The target is an AbiTii domain-containing protein from Eubacteriales, and its sequence may be one domain of a longer protein: MISSKSEYEDFVVKLLNSIISGEKLTPDLFPKYSEKDFLEVLSQCVTDGLVIGYSMSRVASGDPVGQRTGEPYVTIKGLSYIDSISQAKALDIAKAAESQSIIATLRANIATIASFTAILVSVLANLDRIVHNVQRVLSYLNTP

The starting binder is a nanobody, numbered here sequentially along the chain rather than by an antibody scheme: EVQLVESGGGLVQAGGSLRLSCVASGITLGNNWNAWYRQPPGNERDWVATIKGSTTKYADSVKGRFTVSRDNAKNTLYLQMNSLEPEDTATYYCWDAYNLIWGQGTLVTVSS

The two are predicted to dock like this:
Amino acid sequence: MISSKSEYEDFVVKLLNSIISGEKLTPDLFPKYSEKDFLEVLSQCVTDGLVIGYSMSRVASGDPVGQRTGEPYVTIKGLSYIDSISQAKALDIAKAAESQSIIATLRANIATIASFTAILVSVLANLDRIVHNVQRVLSYLNTP
Amino acid sequence: EVQLVESGGGLVQAGGSLRLSCVASGITLGNNWNAWYRQPPGNERDWVATIKGSTTKYADSVKGRFTVSRDNAKNTLYLQMNSLEPEDTATYYCWDAYNLIWGQGTLVTVSS
């Protein structure tokens, strides 16, 4: 069962690409979905003018049925649909990569600051120890 | 070429029986989704029975009277129709969902 816009779009893109590649379009290409789901999406693609080569109709129950009427092909509208989904996905990927780059930079800056802070604390602790040891040595030298 | 050819239709009296055959060529029916539909005169095509793998399903109007089966050795789909009623009068079509192809149909007329 198709449950989201994204899921539907992926279905349509795969369906159209199968036709472009010359792969035989069968429900087996979509094993996650029912044969009814397959026919519903195909019917919508024909209605929307994305695909030519099928005649889709509904029987008395409202269920979709179809008949191949010629060699199927994807229309210019169908190719545009693929391009629009591809562009939207590419933008989402680019946004995600940008976000990851920003987070990585922030983590690196925080790590750098933490390292610098730790070095400063260590230097101050060593300096304090050196000063203390010098004072102790001087104390021994002044006492007979 | 991929073809589905129905046969076995004809005139039968109410209460009688017929067996429809649908011979496939150019494809192997195997475990595919195949179905029988019927179109009564002047009406829309209506679902009758479905077979996919070993699973069969029937329209309520024919359940108990019709049996769909498949003989893979003969690459043939069958519809056994018993206790026929005048409302069963229709052109019967076999359909292959994988290839989206229909047979030409075979006319069944049930007289009262």

Every structure and every verdict below came out of a computation, and no experiment stands behind any of them.

The first design made the replacement L100I in the binder's CDR3 loop. Due to L100I, the interaction was predicted to be undermined, by a plain margin. In the starting design, L100 packed against the target's Y54, G66 and Q67, and its backbone formed a hydrogen bond with the backbone of R68, on one of the target's strands. The model gave no dependable placement for I100, so its new contacts can't be described. Leucine and isoleucine are equally greasy and nearly equal in size, so the difference in branching may have mattered here. The starting design remained the current lead.

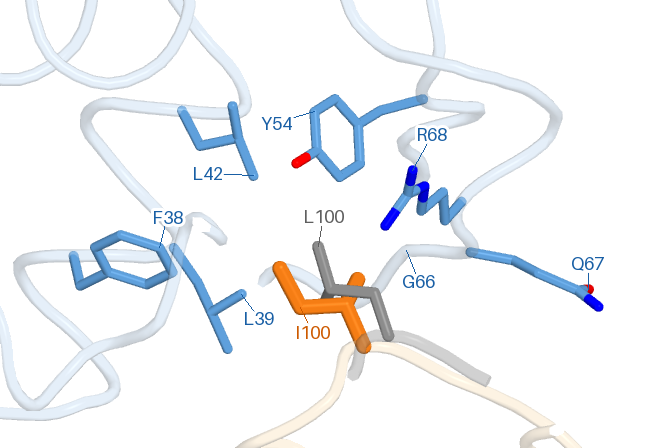
L100I in close-up, with the old side chain in gray, the new one in orange and the target's residues, including Y54, G66, Q67 and R68, in blue. In every panel, a dashed line is a polar contact in that particular model; the description keeps to bonds found in a majority of the models.

The second design replaced the neighboring CDR3 residue, N99I. The interface with the target after N99I was predicted to be much less stable. N99 had formed a hydrogen bond with K24, a lysine in a target loop. Isoleucine's side chain is purely hydrocarbon and can't form that bond, which probably explains at least part of the loss. Where I99 would sit was left unclear by the model. The lead was unchanged.

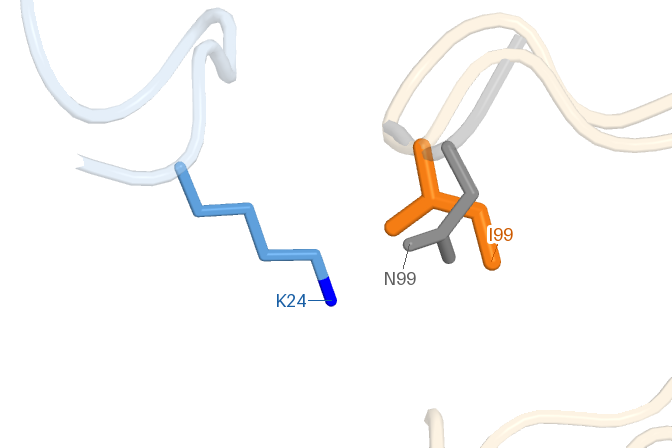
N99I in close-up, with the target's K24.

The third design returned to position 100 with L100N. With L100N, the binder was predicted to hold the target far less firmly. The leucine's packing on the target's Y54, G66 and Q67 could not be shown to survive, and neither could the backbone bond to R68, since N100 had no reliable position. Asparagine is smaller than leucine and polar, so it was probably a poor substitute for a side chain whose role was packing. The starting design stayed in the lead.

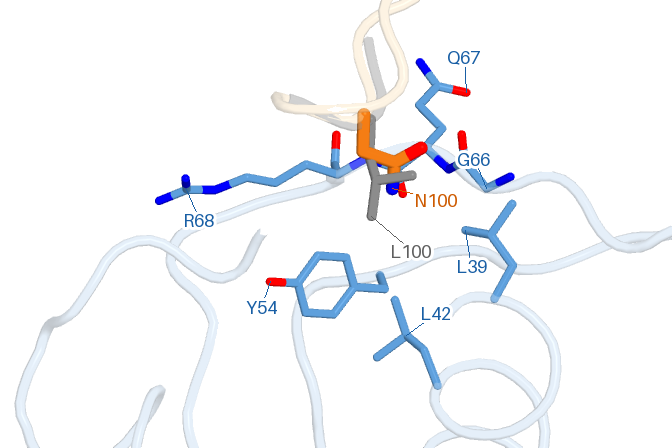
L100N laid onto the earlier design's pose, near the target's L39, L42, Y54 and G66.

The fourth design carried I27V, in CDR1. I27V was predicted to be neutral for binding the target, relative to the current lead. I27 made only a marginal contact with the target's K24, and V27 did the same. Valine is one carbon smaller than isoleucine and just as greasy, and at the fringe of an interface so small a change probably has little to act on. With no gain predicted, I27 was kept.

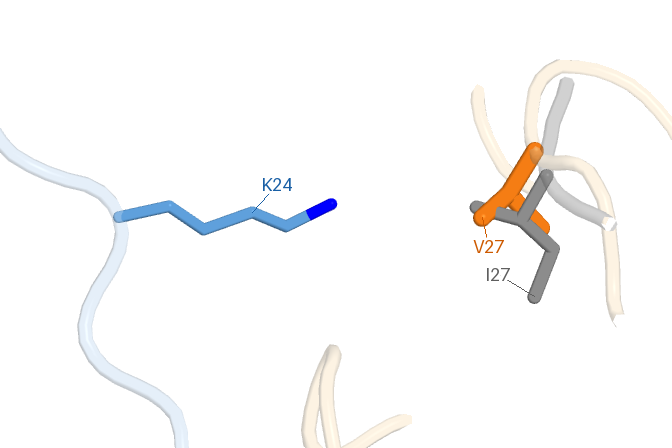
I27V in close-up, with the target's K24.

The fifth design combined three replacements, W33Y/N99L/L100I, one in CDR1 and two in CDR3. Due to W33Y/N99L/L100I, the interaction was predicted to be severely undermined. Before the change, W33 packed on E35 and L39 of a target helix, N99 held K24 through a hydrogen bond, and L100 covered Y54, G66 and Q67. None of the three new residues was placed with any certainty. L100I had already been predicted to be harmful alone, and leucine, like isoleucine, can't replace asparagine's hydrogen bond. The share owed to W33Y can't be separated out. None of the three was carried forward.

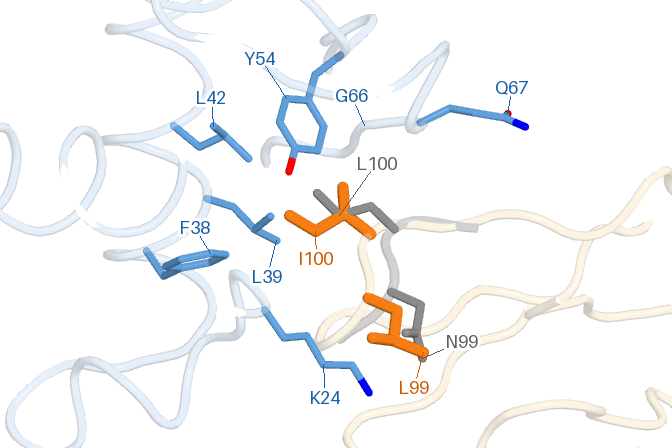
The L100I and N99L replacements in close-up, with the target's K24, F38, L39, Y54 and G66 among the residues drawn.

The sixth design tested Y98K, again in CDR3. The interface with the target after Y98K was predicted to be much less stable. Y98 had packed on P27 and D28, at the start of a target helix, and had also formed a hydrogen bond with D28. Lysine's positive charge might look like a match for the acidic D28, but the model found no trustworthy position for K98. Lysine has no aromatic ring, so the tyrosine's packing was probably not replaced. The lead still had Y98.

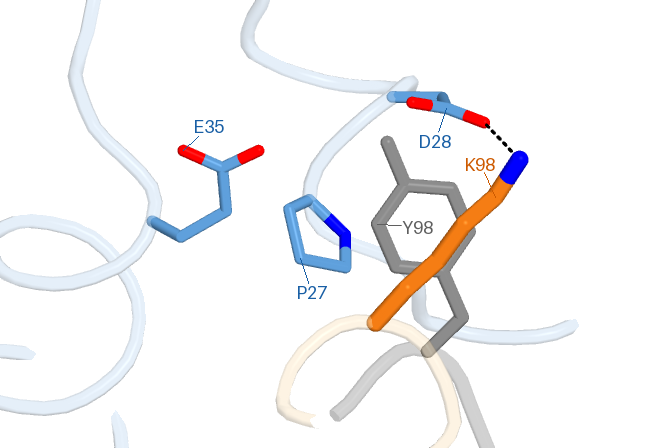
Y98K in close-up, with the target's P27, D28 and E35.

The seventh design placed a charge at position 100, with L100R. With L100R, the binder was predicted to hold the target far less firmly. The leucine it removed had packed on the target's Y54, G66 and Q67, with a backbone bond to R68. Arginine is long and positively charged, and it would have come close to the target's own R68, so both burying the charge and repulsion between like charges may have counted against it. The model did not settle where R100 goes, so this remains an inference. L100 stayed.

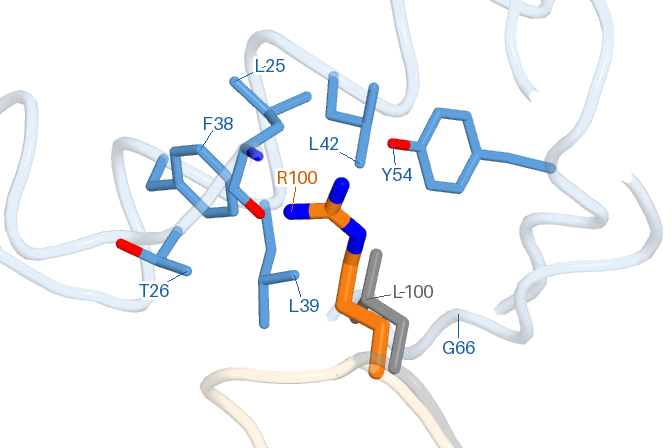
L100R laid onto the earlier design's pose, near the target's L25, F38, L39, L42 and Y54.

The eighth design tried L100Q, which is polar but uncharged. L100Q was predicted to be strongly detrimental to binding the target, relative to the current lead. Glutamine is closer to leucine in size than asparagine is, but it has an amide where leucine has only hydrocarbon. The cost of burying that polar group beside the target's Y54 and G66 is a likely reason for the drop. Q100, too, lacked a dependable position, and the lead was unchanged.

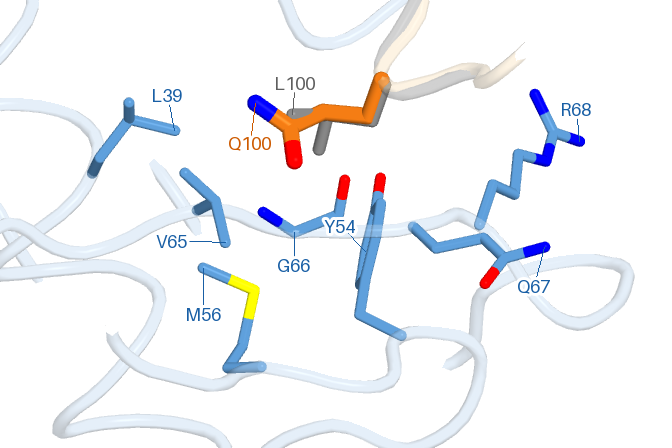
L100Q laid onto the earlier design's pose, near the target's L39, Y54, V65, G66 and Q67.

The ninth design joined K52T, in CDR2, to two CDR3 replacements, giving K52T/N99V/L100I. Due to K52T/N99V/L100I, the interaction was predicted to be severely undermined. K52 had packed on the target's E35 and formed a salt bridge with it, N99 had its hydrogen bond to K24, and L100 had its packing on the strands. Threonine carries no charge, so it can't form a salt bridge, and valine can't offer the side-chain hydrogen bond that asparagine did. The new residues had no reliable placement, and the three effects can't be told apart. All three original residues were kept.

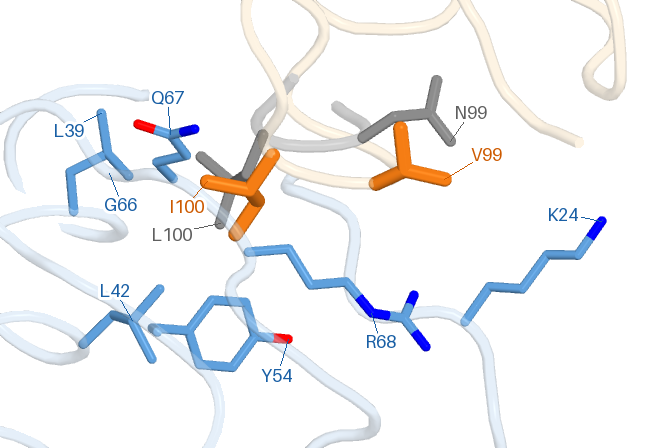
The L100I and N99V replacements in close-up, with the target's K24, L39, Y54, G66 and R68 among the residues drawn.

The tenth design changed N34Q, in CDR1. The interface with the target after N34Q was predicted to be about as stable as before. Neither N34 nor Q34 kept any lasting contact with the target. The two side chains carry the same amide group and differ by one carbon, so little change would be expected at a position away from the interface. The lead kept N34.

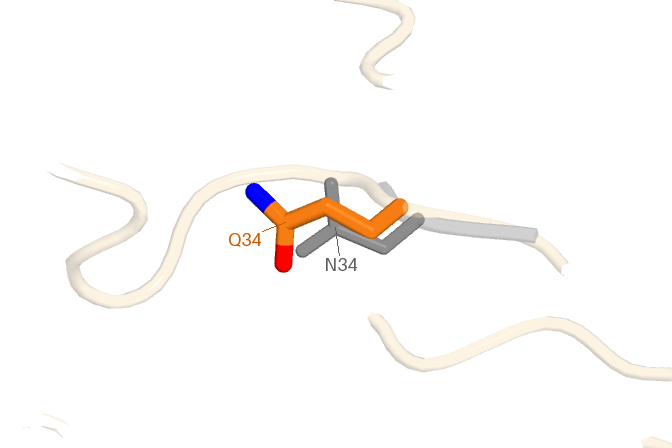
N34Q in close-up, with no target residue near enough to be drawn.

The eleventh design put an aromatic ring at position 100, with L100F. With L100F, the binder was predicted to hold the target more firmly, by a plain margin. F100 kept the leucine's packing on the target's Y54, G66 and Q67 and its backbone bond with R68. It also reached F38, L39 and L42 on a target helix and packed on R68. Elsewhere, W33 gained packing on P27, and K52 gained a salt bridge with D28. Phenylalanine is larger than leucine and still greasy, which probably let it cover more of this hydrophobic surface. L100F was carried forward, and the design became the current lead.

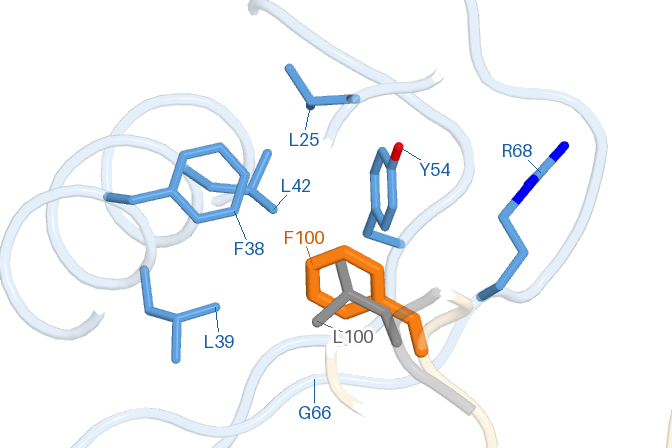
L100F in close-up, with the target's F38, L39, L42, Y54, G66 and R68 among the residues drawn.

The twelfth design, built on that lead, made the replacement W95F in CDR3. W95F was predicted to be strongly detrimental to binding the target, relative to the current lead. W95 had packed on the target's L39 and V65, while its side chain formed a hydrogen bond to the backbone of G66. Phenylalanine is also aromatic, but it is smaller and has no group that can form a hydrogen bond. Losing that bond is a likely part of the damage, though the model left F95 without a clear position. W95 was retained.

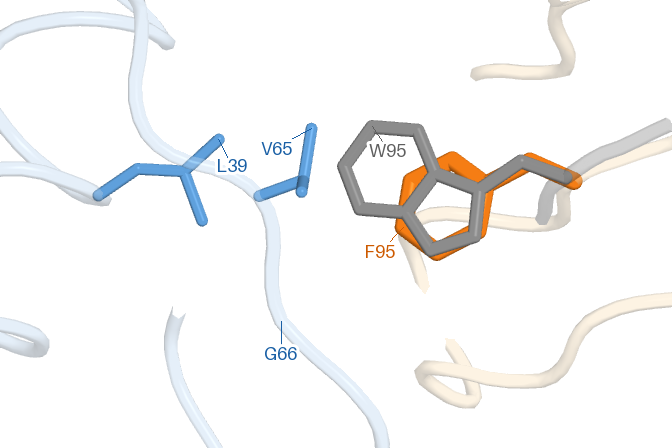
W95F in close-up, with the target's L39, V65 and G66.

The thirteenth design enlarged the ring at position 98, with Y98W. Due to Y98W, the interaction was predicted to be undermined, by a plain margin. In the lead, Y98 packed on the target's T26, P27 and D28 and formed a hydrogen bond with D28. W98 still touched T26 and D28, but lost both P27 and the hydrogen bond. W33's packing on P27 and K52's salt bridge with D28 disappeared as well. Tryptophan is bulkier than tyrosine, and the extra size probably didn't fit here without disturbing its neighbors. The lead kept Y98.

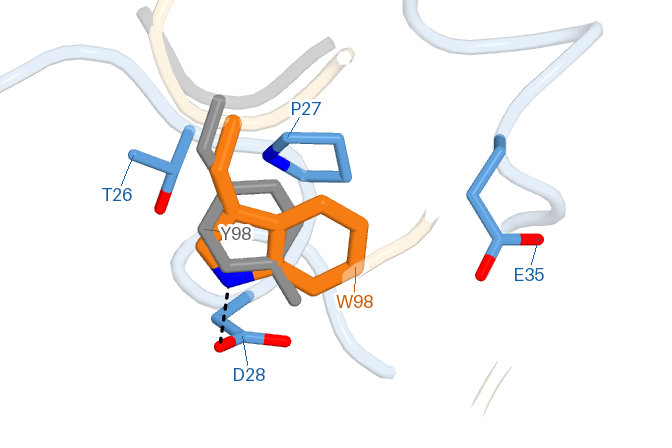
Y98W in close-up, with the target's T26, P27, D28 and E35.

The fourteenth design tried Y98F, which removes only the tyrosine's hydroxyl group. The interface with the target after Y98F was predicted to be less stable, by a plain margin. F98 packed on the target's K24 and T26, and its contacts with P27 and D28 were gone, including the hydrogen bond to D28. Since the hydroxyl is the only difference between the two side chains, that bond probably helped hold the ring in place. Y98 stayed.

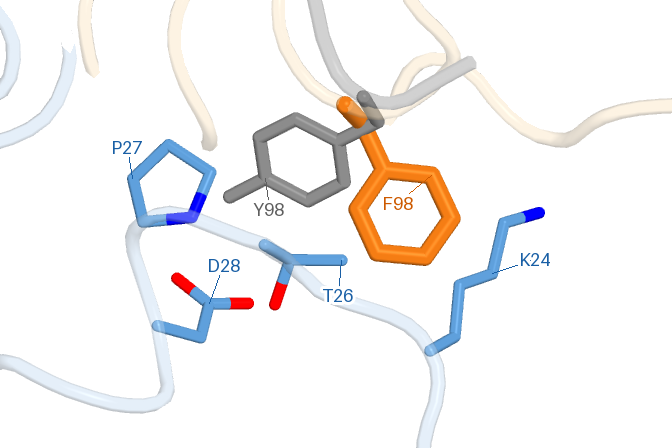
Y98F in close-up, with the target's K24, T26, P27 and D28.

The fifteenth design placed a histidine there, Y98H. With Y98H, the binder was predicted to hold the target about as firmly as before. H98 reproduced the tyrosine's whole set of contacts, packing on T26, P27 and D28 and keeping a hydrogen bond to D28. Histidine is a ring that can also form hydrogen bonds, which may be why it could stand in. K52 lost its salt bridge with D28, yet the overall prediction hardly moved. With no gain to carry forward, Y98 remained.

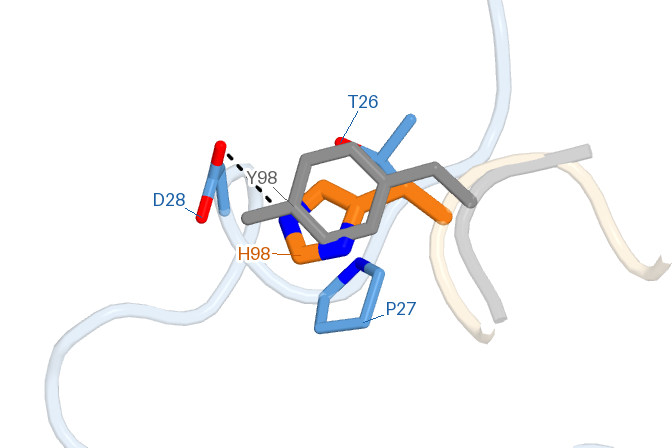
Y98H in close-up, with the target's T26, P27 and D28.

The sixteenth design combined W33L/N34V in CDR1 with S54G in CDR2. W33L/N34V/S54G was predicted to be beneficial for binding the target, relative to the current lead, by a plain margin. The contacts don't readily explain this. W33 had packed on the target's P27, E35 and L39, while the smaller L33 kept only E35. Positions 34 and 54 had no lasting contact with the target before or after. The one recorded gain was W95 packing on G66. Which replacement helped can't be determined, because the three were never tested apart. All three were carried forward into a new lead.

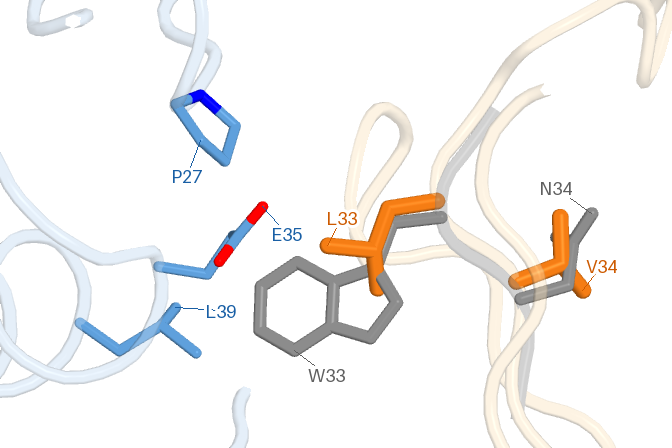
The W33L and N34V replacements in close-up, with the target's P27, E35 and L39.

The seventeenth design, built on that lead, replaced a small CDR3 residue, A97L. Due to A97L, the interaction was predicted to be reinforced, by a plain margin. A97 had made only a glancing contact with the target's P27. L97 packed on P27, E35, F38 and L39, all on the target's helices, although W95 lost its packing on G66. The larger, greasy side chain probably filled space that alanine had left open against this mostly hydrophobic patch. A97L was carried forward.

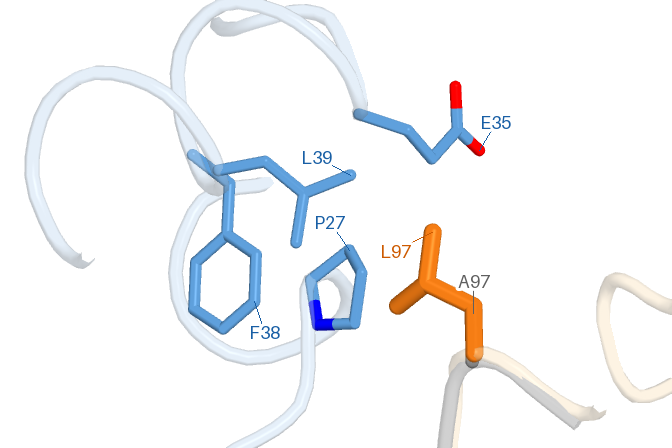
A97L in close-up, with the target's P27, E35, F38 and L39.

That made the seventeenth design the best overall, predicted to be far better than the start, with L100F, W33L/N34V/S54G and A97L all in place: EVQLVESGGGLVQAGGSLRLSCVASGITLGNNLVAWYRQPPGNERDWVATIKGGTTKYADSVKGRFTVSRDNAKNTLYLQMNSLEPEDTATYYCWDLYNFIWGQGTLVTVSS

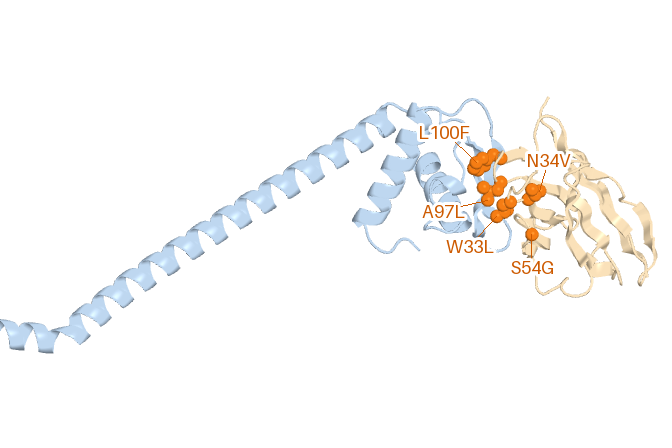
The whole final complex, with the target in pale blue, the binder in pale orange and the side chains that differ from the start as orange spheres.

Taken together, the predictions favor a binder that meets this target mainly through CDR3. Position 100 appears to want a large, greasy, aromatic side chain. Phenylalanine spanned the helix residues F38, L39 and L42 and the strand residues Y54 and G66, whereas isoleucine, asparagine, glutamine and arginine were all predicted to be worse than leucine. Position 97 favored leucine over alanine, again for packing against the helices.

The polar contacts around this greasy center also seem to matter. Position 98 favored a ring that can form a hydrogen bond with D28: tyrosine and histidine came out about equal, while phenylalanine, tryptophan and lysine fell behind. Position 95 favored tryptophan, which both packs and bonds to the backbone of G66, over phenylalanine. At position 99, asparagine's bond to K24 looks worth keeping. Isoleucine was predicted to be much worse there on its own, and leucine and valine appeared only in combinations that also did badly.

Other positions carry more doubt. K52 suits the acidic E35, but its replacement was tested only alongside two others. Leucine at position 33 belongs to the final design, but its own effect is unknown. Framework residues Y37, E44, R45, D46 and W102 also touch the target in the final model, and none of them was varied.

What the predictions advise against is placing polar or charged side chains at position 100, giving up the hydrogen bonds to K24, D28 and G66, and assuming that a similar residue will do, since L100I, Y98F and W95F were all predicted to weaken binding.